# Mutating a minibinder against Anopheles N-alpha-acetyltransferase 40

The target is N-alpha-acetyltransferase 40 from Anopheles: MDPKIIKWAFKLAERNVGPQYRACSLGWQPKIKQADLNKPWARYLVATDTATRNPVAYTMFRFDLDYGRSVLYCYELQVASEFQRKGLGAFMMKALERMAQHFSMERVVLTVLKNNEDGMRFYQRLGYEIDEMSPGKEEDAAYEIMSKAMF

The starting minibinder is: MKKGKIKISLENYKVDPEKAKKVKKPKIKLKEVLKEYAKKKKDEDEDPYTPEQNLIIALNIRKLLKGTELDD

This is the structural model for those sequences.
């Protein structure tokens, strides 16, 4: 991917979720995040404002087997603050769901920090639920796994 | 802000138009490809797809996204 786009994606993720990561046991680990964004398997959708030609949102995803299930795994969904609460996040997730359905993936899967209450509500509104494989309460994980069946 | 449209595009794969013209099998059964790759116990960080498979995936995604816009 264009290094300028990766740099922009990292800064957006840091701005949007860096505080939530710092407030939980995971912490914010910029070198690990940058390495994750550069994984050779990573696929990106970028939303661009046609009026300015600026990127305004991205999602990073992968087609994978997850606990034996064929999935589209959404690793990142980040929307620039100026474009939040305008349906862009839902628009991006619907695009991923159409892709998952086209390729006959069983589920769309993602992780979300428990302290990201807005993110949890966002995915719940889109029909995502806590995944069967989400860590149990006894594991004291900082995150939930959420998923939606594509049938 | 200025009234415009928001366009979604696939950014991490460049489609070579000459290679795209040579694609004879525009469909791919991803579940089967993933199952075969899993049998090899490959490194999680490796890309499981051949260059031809990646091209087919990208062409399908670009077709799905064609004309997809969100009004401001």
């Amino acid at each position: 991917m264009d290094p300028k786009i990766i740099k922009w994606a990292f800064k957006l993720a840091e701005r949007n979720v860096g505080p939530q990561y710092r407030a939980c046991s995971l912490g914010w680990q910029p070198k690990i995040k940058q390495a994750d964004l550069n994984k050779p398997w990573a696929r990106y959708l970028v939303a661009t404002d046609t009026a300015t030609r600026n990127p305004v949102a991205y999602t990073m995803f992968r087609f994978d087997l997850d606990y034996g299930r064929s999935v589209l795994y959404c690793y990142e969904l980040q929307v620039a603050s100026e474009f939040q609460r305008k349906g862009l996040g839902a628009f991006m997730m619907k695009a991923l769901e159409r892709m998952a359905q086209h390729f006959s993936m069983e589920r769309v899967v993602l992780t979300v920090l428990k302290n990201n209450e807005d993110g949890m509500r966002f995915y719940q509104r889109l029909g995502y639920e806590i995944d069967e494989m989400s860590p149990g309460k006894e594991e004291d994980a900082a995150y939930e796994i959420m998923s939606k069946a594509m049938f | 802000m200025k009234k415009g449209k928001i366009k979604i595009s696939l950014e991490n794969y460049k489609v070579d138009p000459e290679k795209a013209k040579k694609v004879k099998k525009p469909k791919i059964k991803l579940k089967e490809v993933l199952k075969e790759y899993a049998k090899k116990k490959k490194d999680e960080d490796e890309d499981p797809y051949t260059p031809e498979q990646n091209l087919i995936i990208a062409l399908n995604i670009r077709k799905l996204l064609k004309g997809t816009e969100l009004d401001d």

Every structure and every effect on binding here is a computer prediction, not a measurement.

## K2I+I8L+N12W+T68V

Predicted binding for K2I+I8L+N12W+T68V is about level with the starting design, which remains the baseline. Binder Leu8 and Val68 still lie against target Phe91, and binder Ile2 reaches target Phe83 and Lys86. Binder Trp12 gains target Phe61 but gives up the asparagine's hydrogen bonds, so gains and losses may cancel.

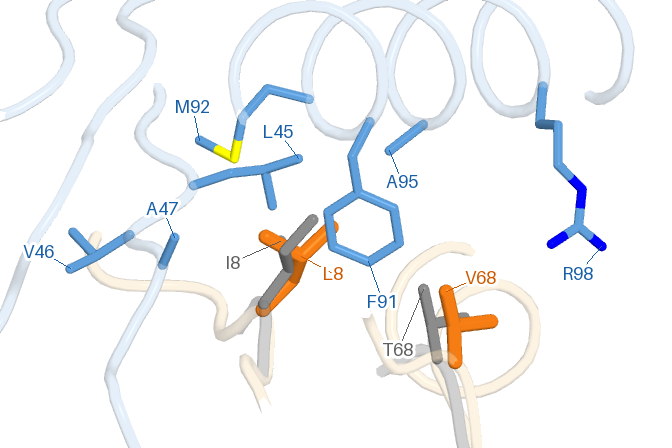
I8L and T68V, with old side chains gray, new ones orange, and target residues including Leu45, Phe91 and Met92 blue. The close-ups each come from a single predicted structure, whose polar contacts are dashed; the discussion ignores those that don't recur across predictions.

## E11D+I57S

When E11D+I57S is introduced, the modelled complex is far weaker. Binder Asp11 keeps its strand pairing with target Tyr44 but leaves target Val46. In the binder's third helix, Ser57 hydrogen bonds to target Arg43 where isoleucine packed against it. Either loss of packing could be responsible.

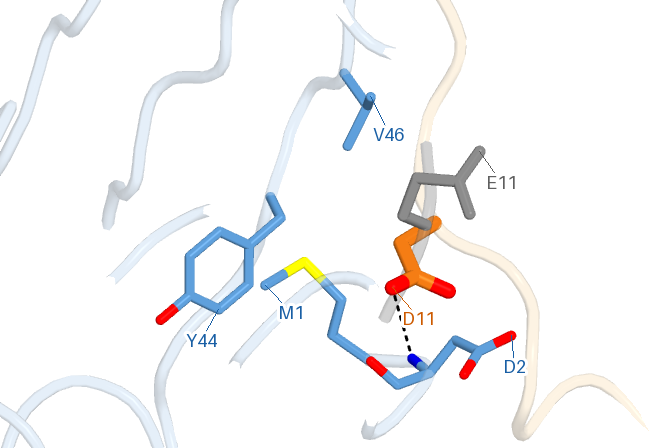
E11D beside target Met1, Tyr44 and Val46.

## L30E+E46M+N54Y+L70I

Following L30E+E46M+N54Y+L70I, the binder is predicted to bind much more weakly, and it cannot be placed reliably on the target. In the baseline, binder Leu30 sits among target Phe63, Phe103 and Met105, a plausibly hostile spot for a charge. The mutations also remove binder Asn54, which hydrogen bonds to target Arg43.

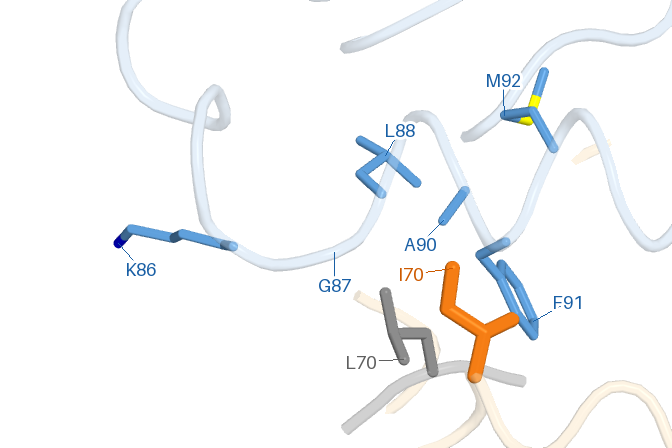
L70I near target Leu88 and Phe91, with the variant laid onto the earlier design's pose.

## I28V+I61L

For I28V+I61L, computed binding strength shrinks. The binder's shorter Val28 only grazes target Phe103, which isoleucine covered. Binder Leu61 keeps its neighbors and adds target Phe63, while binder Leu10 loses target Leu45. Side-chain shape may matter here as well as hydrophobicity.

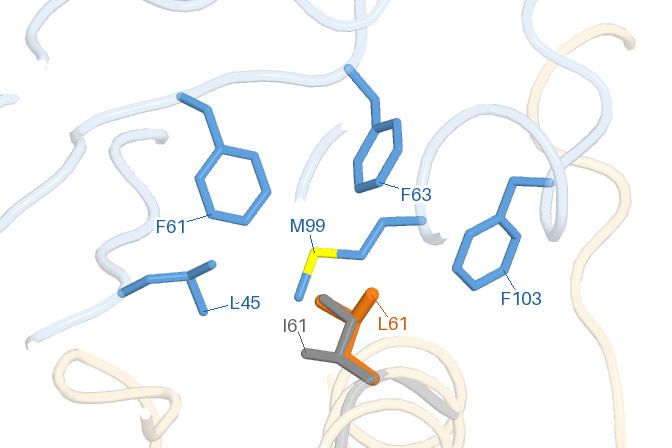
I61L among target Phe63, Met99 and Phe103.

## E11Q+K31Q

Predicted binding for E11Q+K31Q seems level with the baseline, which stays in place. Binder Gln11 preserves the strand pairing and the contact with target Val46. Binder Gln31 trades a salt bridge to target Glu106 for hydrogen bonds to target Ser70 and Ser104, so neither original charge looks essential.

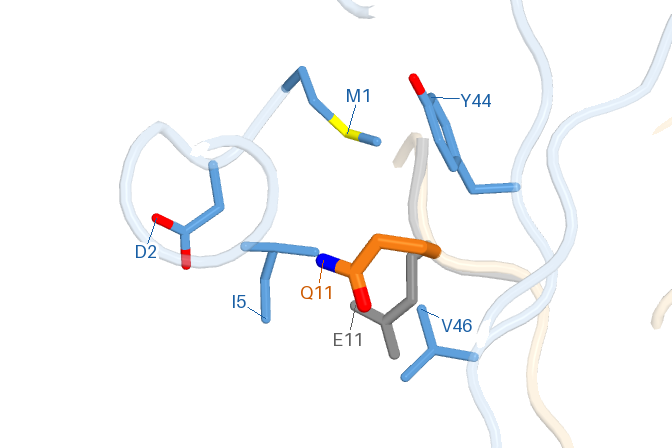
E11Q next to target Met1, Tyr44 and Val46.

## K31E+E44W

With K31E+E44W, the modelled complex is about as tight as before, and neither mutation is kept. Binder Glu31 faces the like charge of target Glu106, again suggesting a dispensable salt bridge. Binder loop residue 44 bonds to target Arg62 through its backbone, which tryptophan can do too.

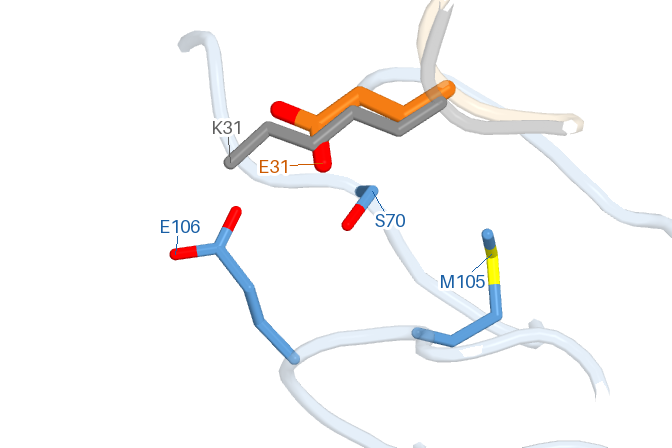
K31E near target Ser70 and Glu106.

## L34Y+L65I

Following L34Y+L65I, the binder is expected to bind more weakly. In its second helix, Tyr34 retains target Phe63, Asp64 and Leu65 and adds a hydrogen bond to target Arg62, while binder residue 65 remains marginal. These local contacts do not explain the drop, though binder Tyr49 loses its bond to target Phe63.

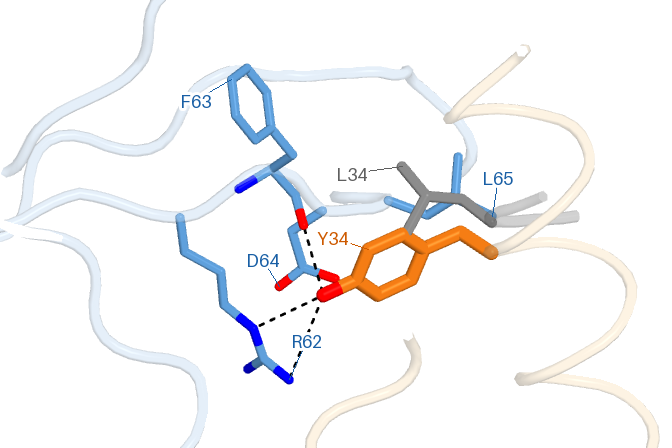
L34Y alongside target Arg62, Phe63, Asp64 and Leu65.

## K7V+N12L+N60D+L70I

For K7V+N12L+N60D+L70I, predicted binding falls sharply. Binder Leu12 lacks the asparagine's hydrogen bonds to target Ala42 and Tyr44, and binder residue 7 switches its backbone pairing from target Thr48 to Thr50. Binder Asp60 and Ile70 keep their partners, so a slipped strand is one plausible cause.

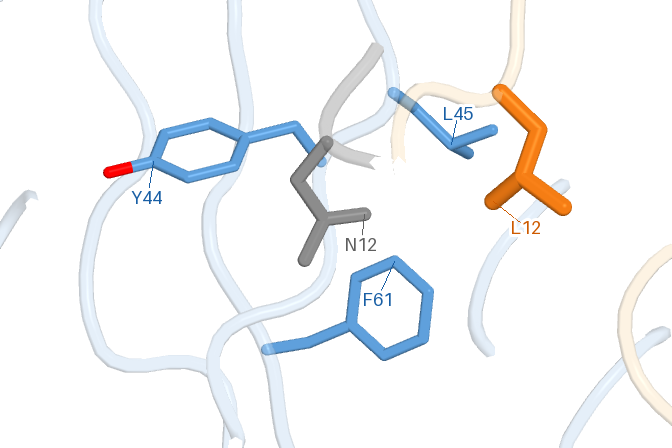
N12L near target Tyr44, Leu45 and Phe61, with the old binder laid onto the new pose.

## E11Y+D72A

Computed binding strength for E11Y+D72A is higher than the baseline's. Binder Tyr11 keeps the strand pairing, extends its packing from target Val46 to Ile5 and Asp2, and hydrogen bonds to that aspartate. The binder's terminal residue 72 hardly meets the target, so the ring is the likelier contributor, though it is not tested alone. Both mutations enter the baseline.

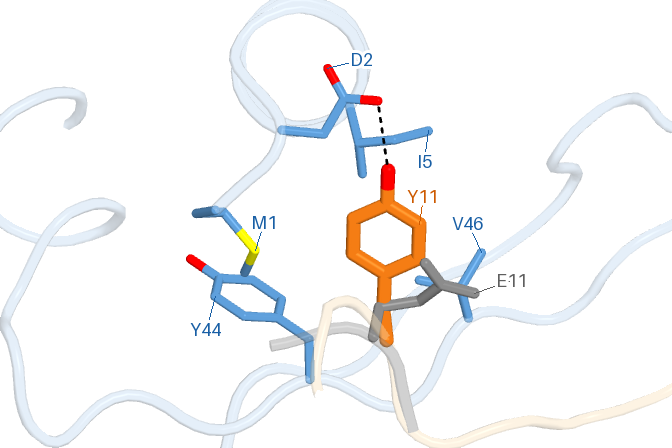
E11Y with target Asp2, Ile5, Tyr44 and Val46.

## S9R+Y11R

When S9R+Y11R is introduced, predicted affinity hardly changes, and the baseline stands. Both binder strand positions keep their backbone bonds. Binder Arg11 loses target Asp2 but still covers target Ile5 and Val46, suggesting that a long side chain can stand in for the ring.

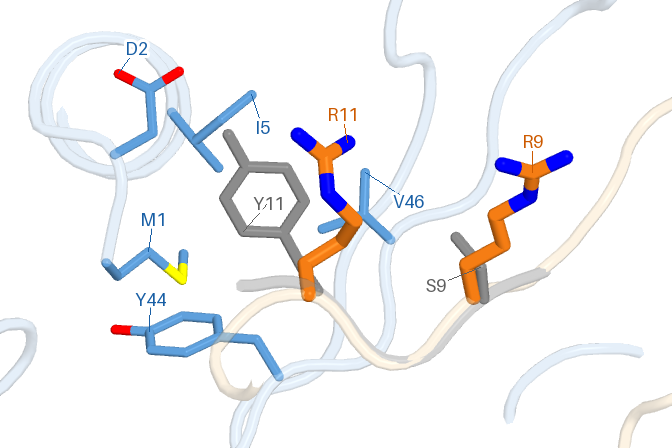
Y11R and S9R near target Ile5, Tyr44 and Val46.

## L10V+N12H+L34N+D47T

Following L10V+N12H+L34N+D47T, the binder is predicted to hold the target far more weakly. Binder Val10 withdraws from target Leu45, binder Asn34 from target Phe63 through Leu65, and binder Thr47 from target Trp41. Binder His12 finds target Arg43, apparently too little to offset so much lost packing.

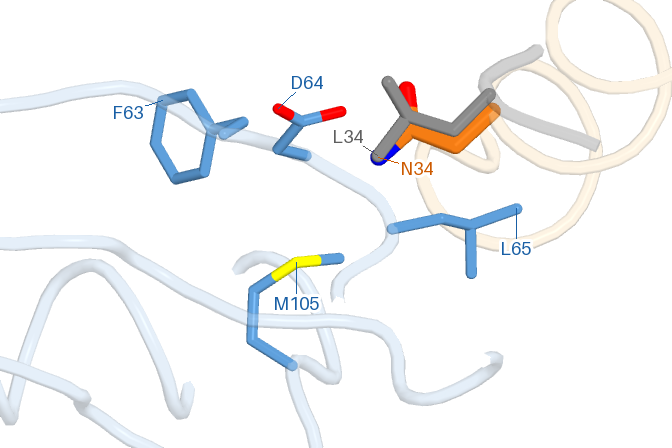
L34N facing target Phe63, Asp64 and Leu65.

## Y11E+K41D+N60E+L70Y

For Y11E+K41D+N60E+L70Y, modelled binding weakens. Binder Glu11 loses target Asp2, and binder Glu60 still bonds to target His102 but stops packing against it. Binder Tyr70 retains the leucine's partners, and binder Asp41 has no stable contact. Since arginine at binder position 11 also loses that aspartate without evident cost, added negative charge may contribute here.

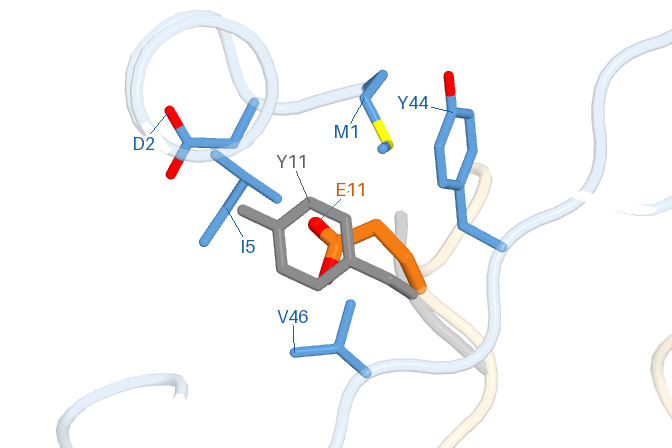
Y11E beside target Met1, Asp2, Ile5 and Val46.

## L10Y+N12H+Y13V+Y49F

Predicted binding for L10Y+N12H+Y13V+Y49F is stronger than the baseline's. Binder Tyr10 keeps target Leu45 and adds target Phe61 and Arg43, hydrogen bonding to the latter; a ring with a polar tip suits this mixed surface. Binder His12 lies against target Trp41 and Arg43, and binder Val13 makes new backbone bonds with target Met1 and Ala42. Binder Phe49 swaps a hydrogen bond to target Phe63 for packing. All four are carried forward, and their shares of the gain cannot be separated.

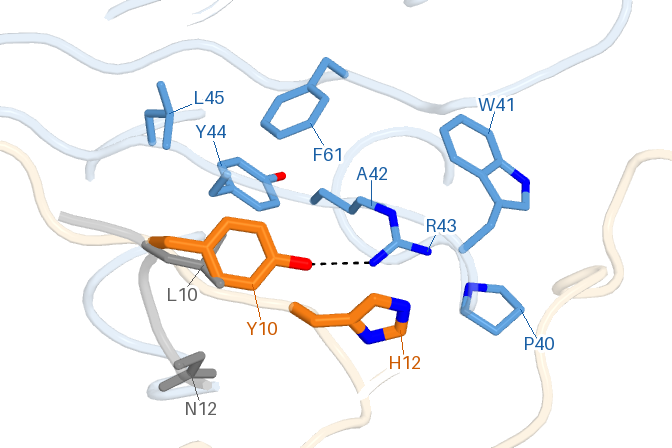
L10Y and N12H with target Trp41, Arg43, Leu45 and Phe61.

## K5E+L30N

With K5E+L30N, the computed complex is much weaker. Binder Glu5 keeps the backbone bonds to target Thr50. Binder Asn30, however, gives up the leucine's packing against target Phe63, Phe103 and Met105, making a polar group on this greasy patch the likelier cause.

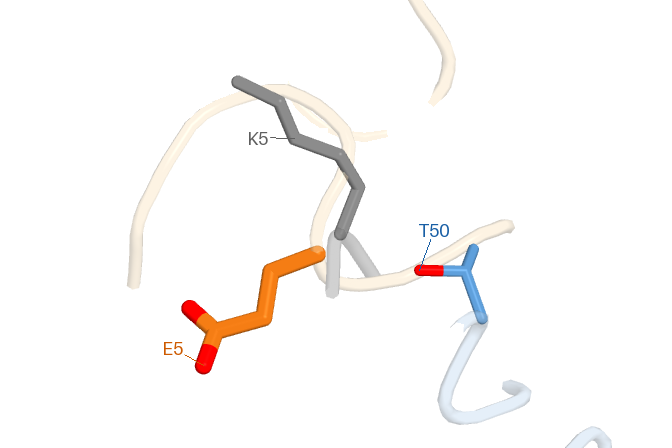
K5E next to target Thr50.

## L34D+E44R+N60S+L70F

Following L34D+E44R+N60S+L70F, the binder is expected to bind less tightly. Binder Asp34 abandons the leucine's packing site, and binder Ser60 loses target His102. A salt bridge from binder Arg44 to target Asp64 and a contact from binder Phe70 to target Gly87 apparently fail to compensate.

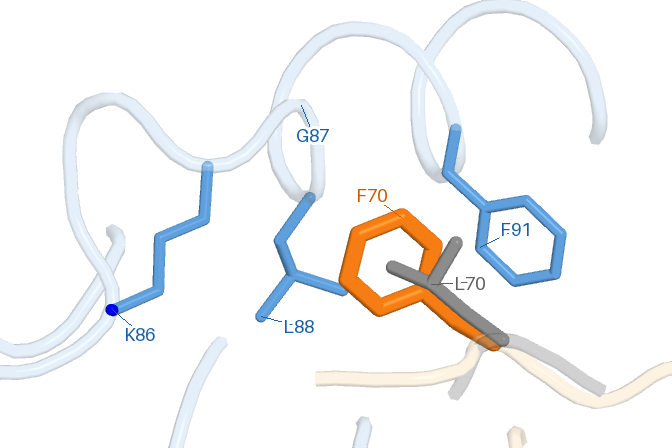
L70F near target Gly87, Leu88 and Phe91.

## S9E+N60H

For S9E+N60H, predicted binding strength holds about steady, leaving the baseline unchanged. Binder Glu9 still pairs with target Val46 through its backbone. Binder His60 reproduces the asparagine's hydrogen bond to target His102 and its packing there and on target Phe103, which may explain the tolerance.

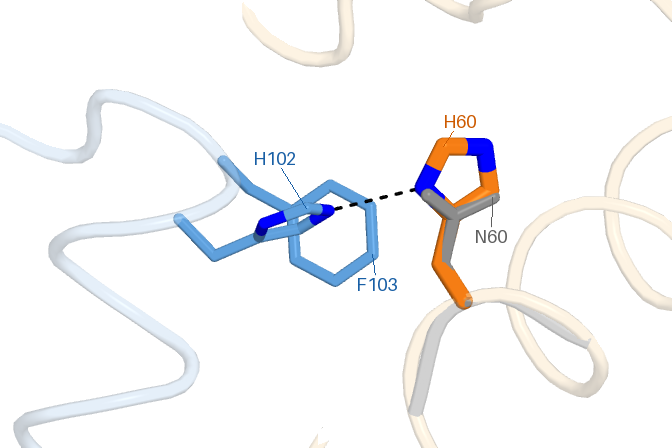
N60H against target His102 and Phe103.

## L30F+A38M+D45Y+I61V

Modelled binding for L30F+A38M+D45Y+I61V is far below the baseline. Binder Phe30 and Val61 keep their partners and binder Met38 gains target Leu65, but binder Tyr45 forfeits the salt bridge to target Lys39. Binder Ile28 also leaves target Phe103, and binder Asn60 loses its hydrogen bond, perhaps because the resized side chains disturb the helices' fit.

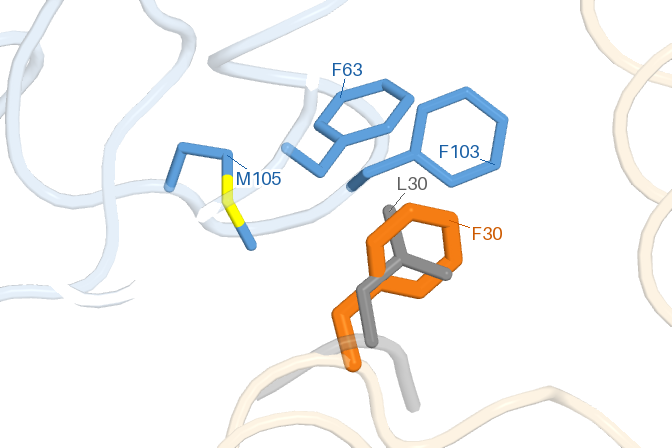
L30F among target Phe63, Phe103 and Met105.

## K7H+Y10L+D47M+L65T

When K7H+Y10L+D47M+L65T is introduced, the predicted complex is far weaker. Binder Leu10 loses target Arg43 and Phe61, while binder His7 and Val13 lose backbone pairing with target Thr48 and Ala42, respectively. Binder Met47 retains target Trp41 and binder Thr65 meets target Leu45, so the damage probably lies along the strand.

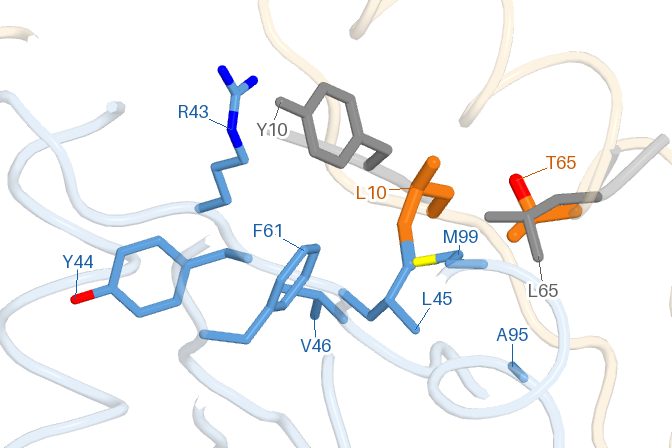
Y10L and L65T with target Arg43, Leu45, Phe61 and Ala95.

## What the predictions favor

The best design overall carries L10Y+E11Y+N12H+Y13V+Y49F+D72A: MKKGKIKISYYHVKVDPEKAKKVKKPKIKLKEVLKEYAKKKKDEDEDPFTPEQNLIIALNIRKLLKGTELDA

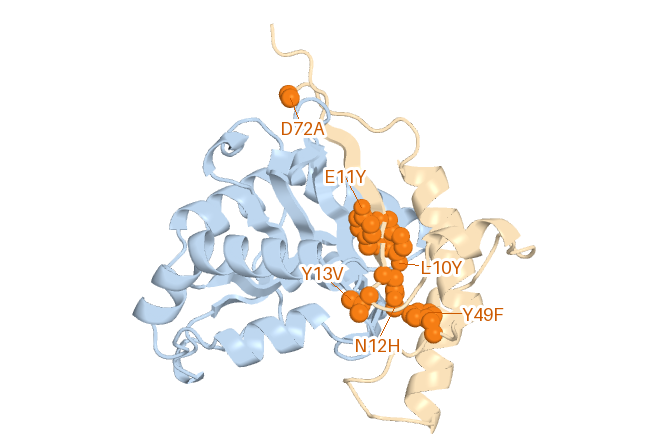
The final complex, with the target pale blue, the binder pale orange, and side chains that differ from the start as orange spheres.

The predictions favor a binder whose residues 5 to 13 pair with the target backbone from Thr50 to Ala42. Along that stretch, they favor aliphatic residues at binder positions 6 and 8, tyrosine at 10, and tyrosine or arginine at 11, with His12 and Val13 completing the run. Binder position 9 works through its backbone and accepts either charge.

The other main anchor is the target's hydrophobic surface around Phe63, Met99, Phe103 and Met105, covered by binder Ile28, Leu30, Leu34, Phe49 and Ile61. At its edge, asparagine or histidine at binder position 60 suits target His102, while binder Leu70 covers target Leu88 and Phe91.

Because every variant combines mutations, rules for single positions are inferences. The predictions argue against polar residues at binder positions 30 and 34, resizing the aliphatic side chains around target Phe103, and anything that disrupts the strand pairing. Charge at binder positions 31 and 44 appears to matter much less than close packing and intact backbone bonds.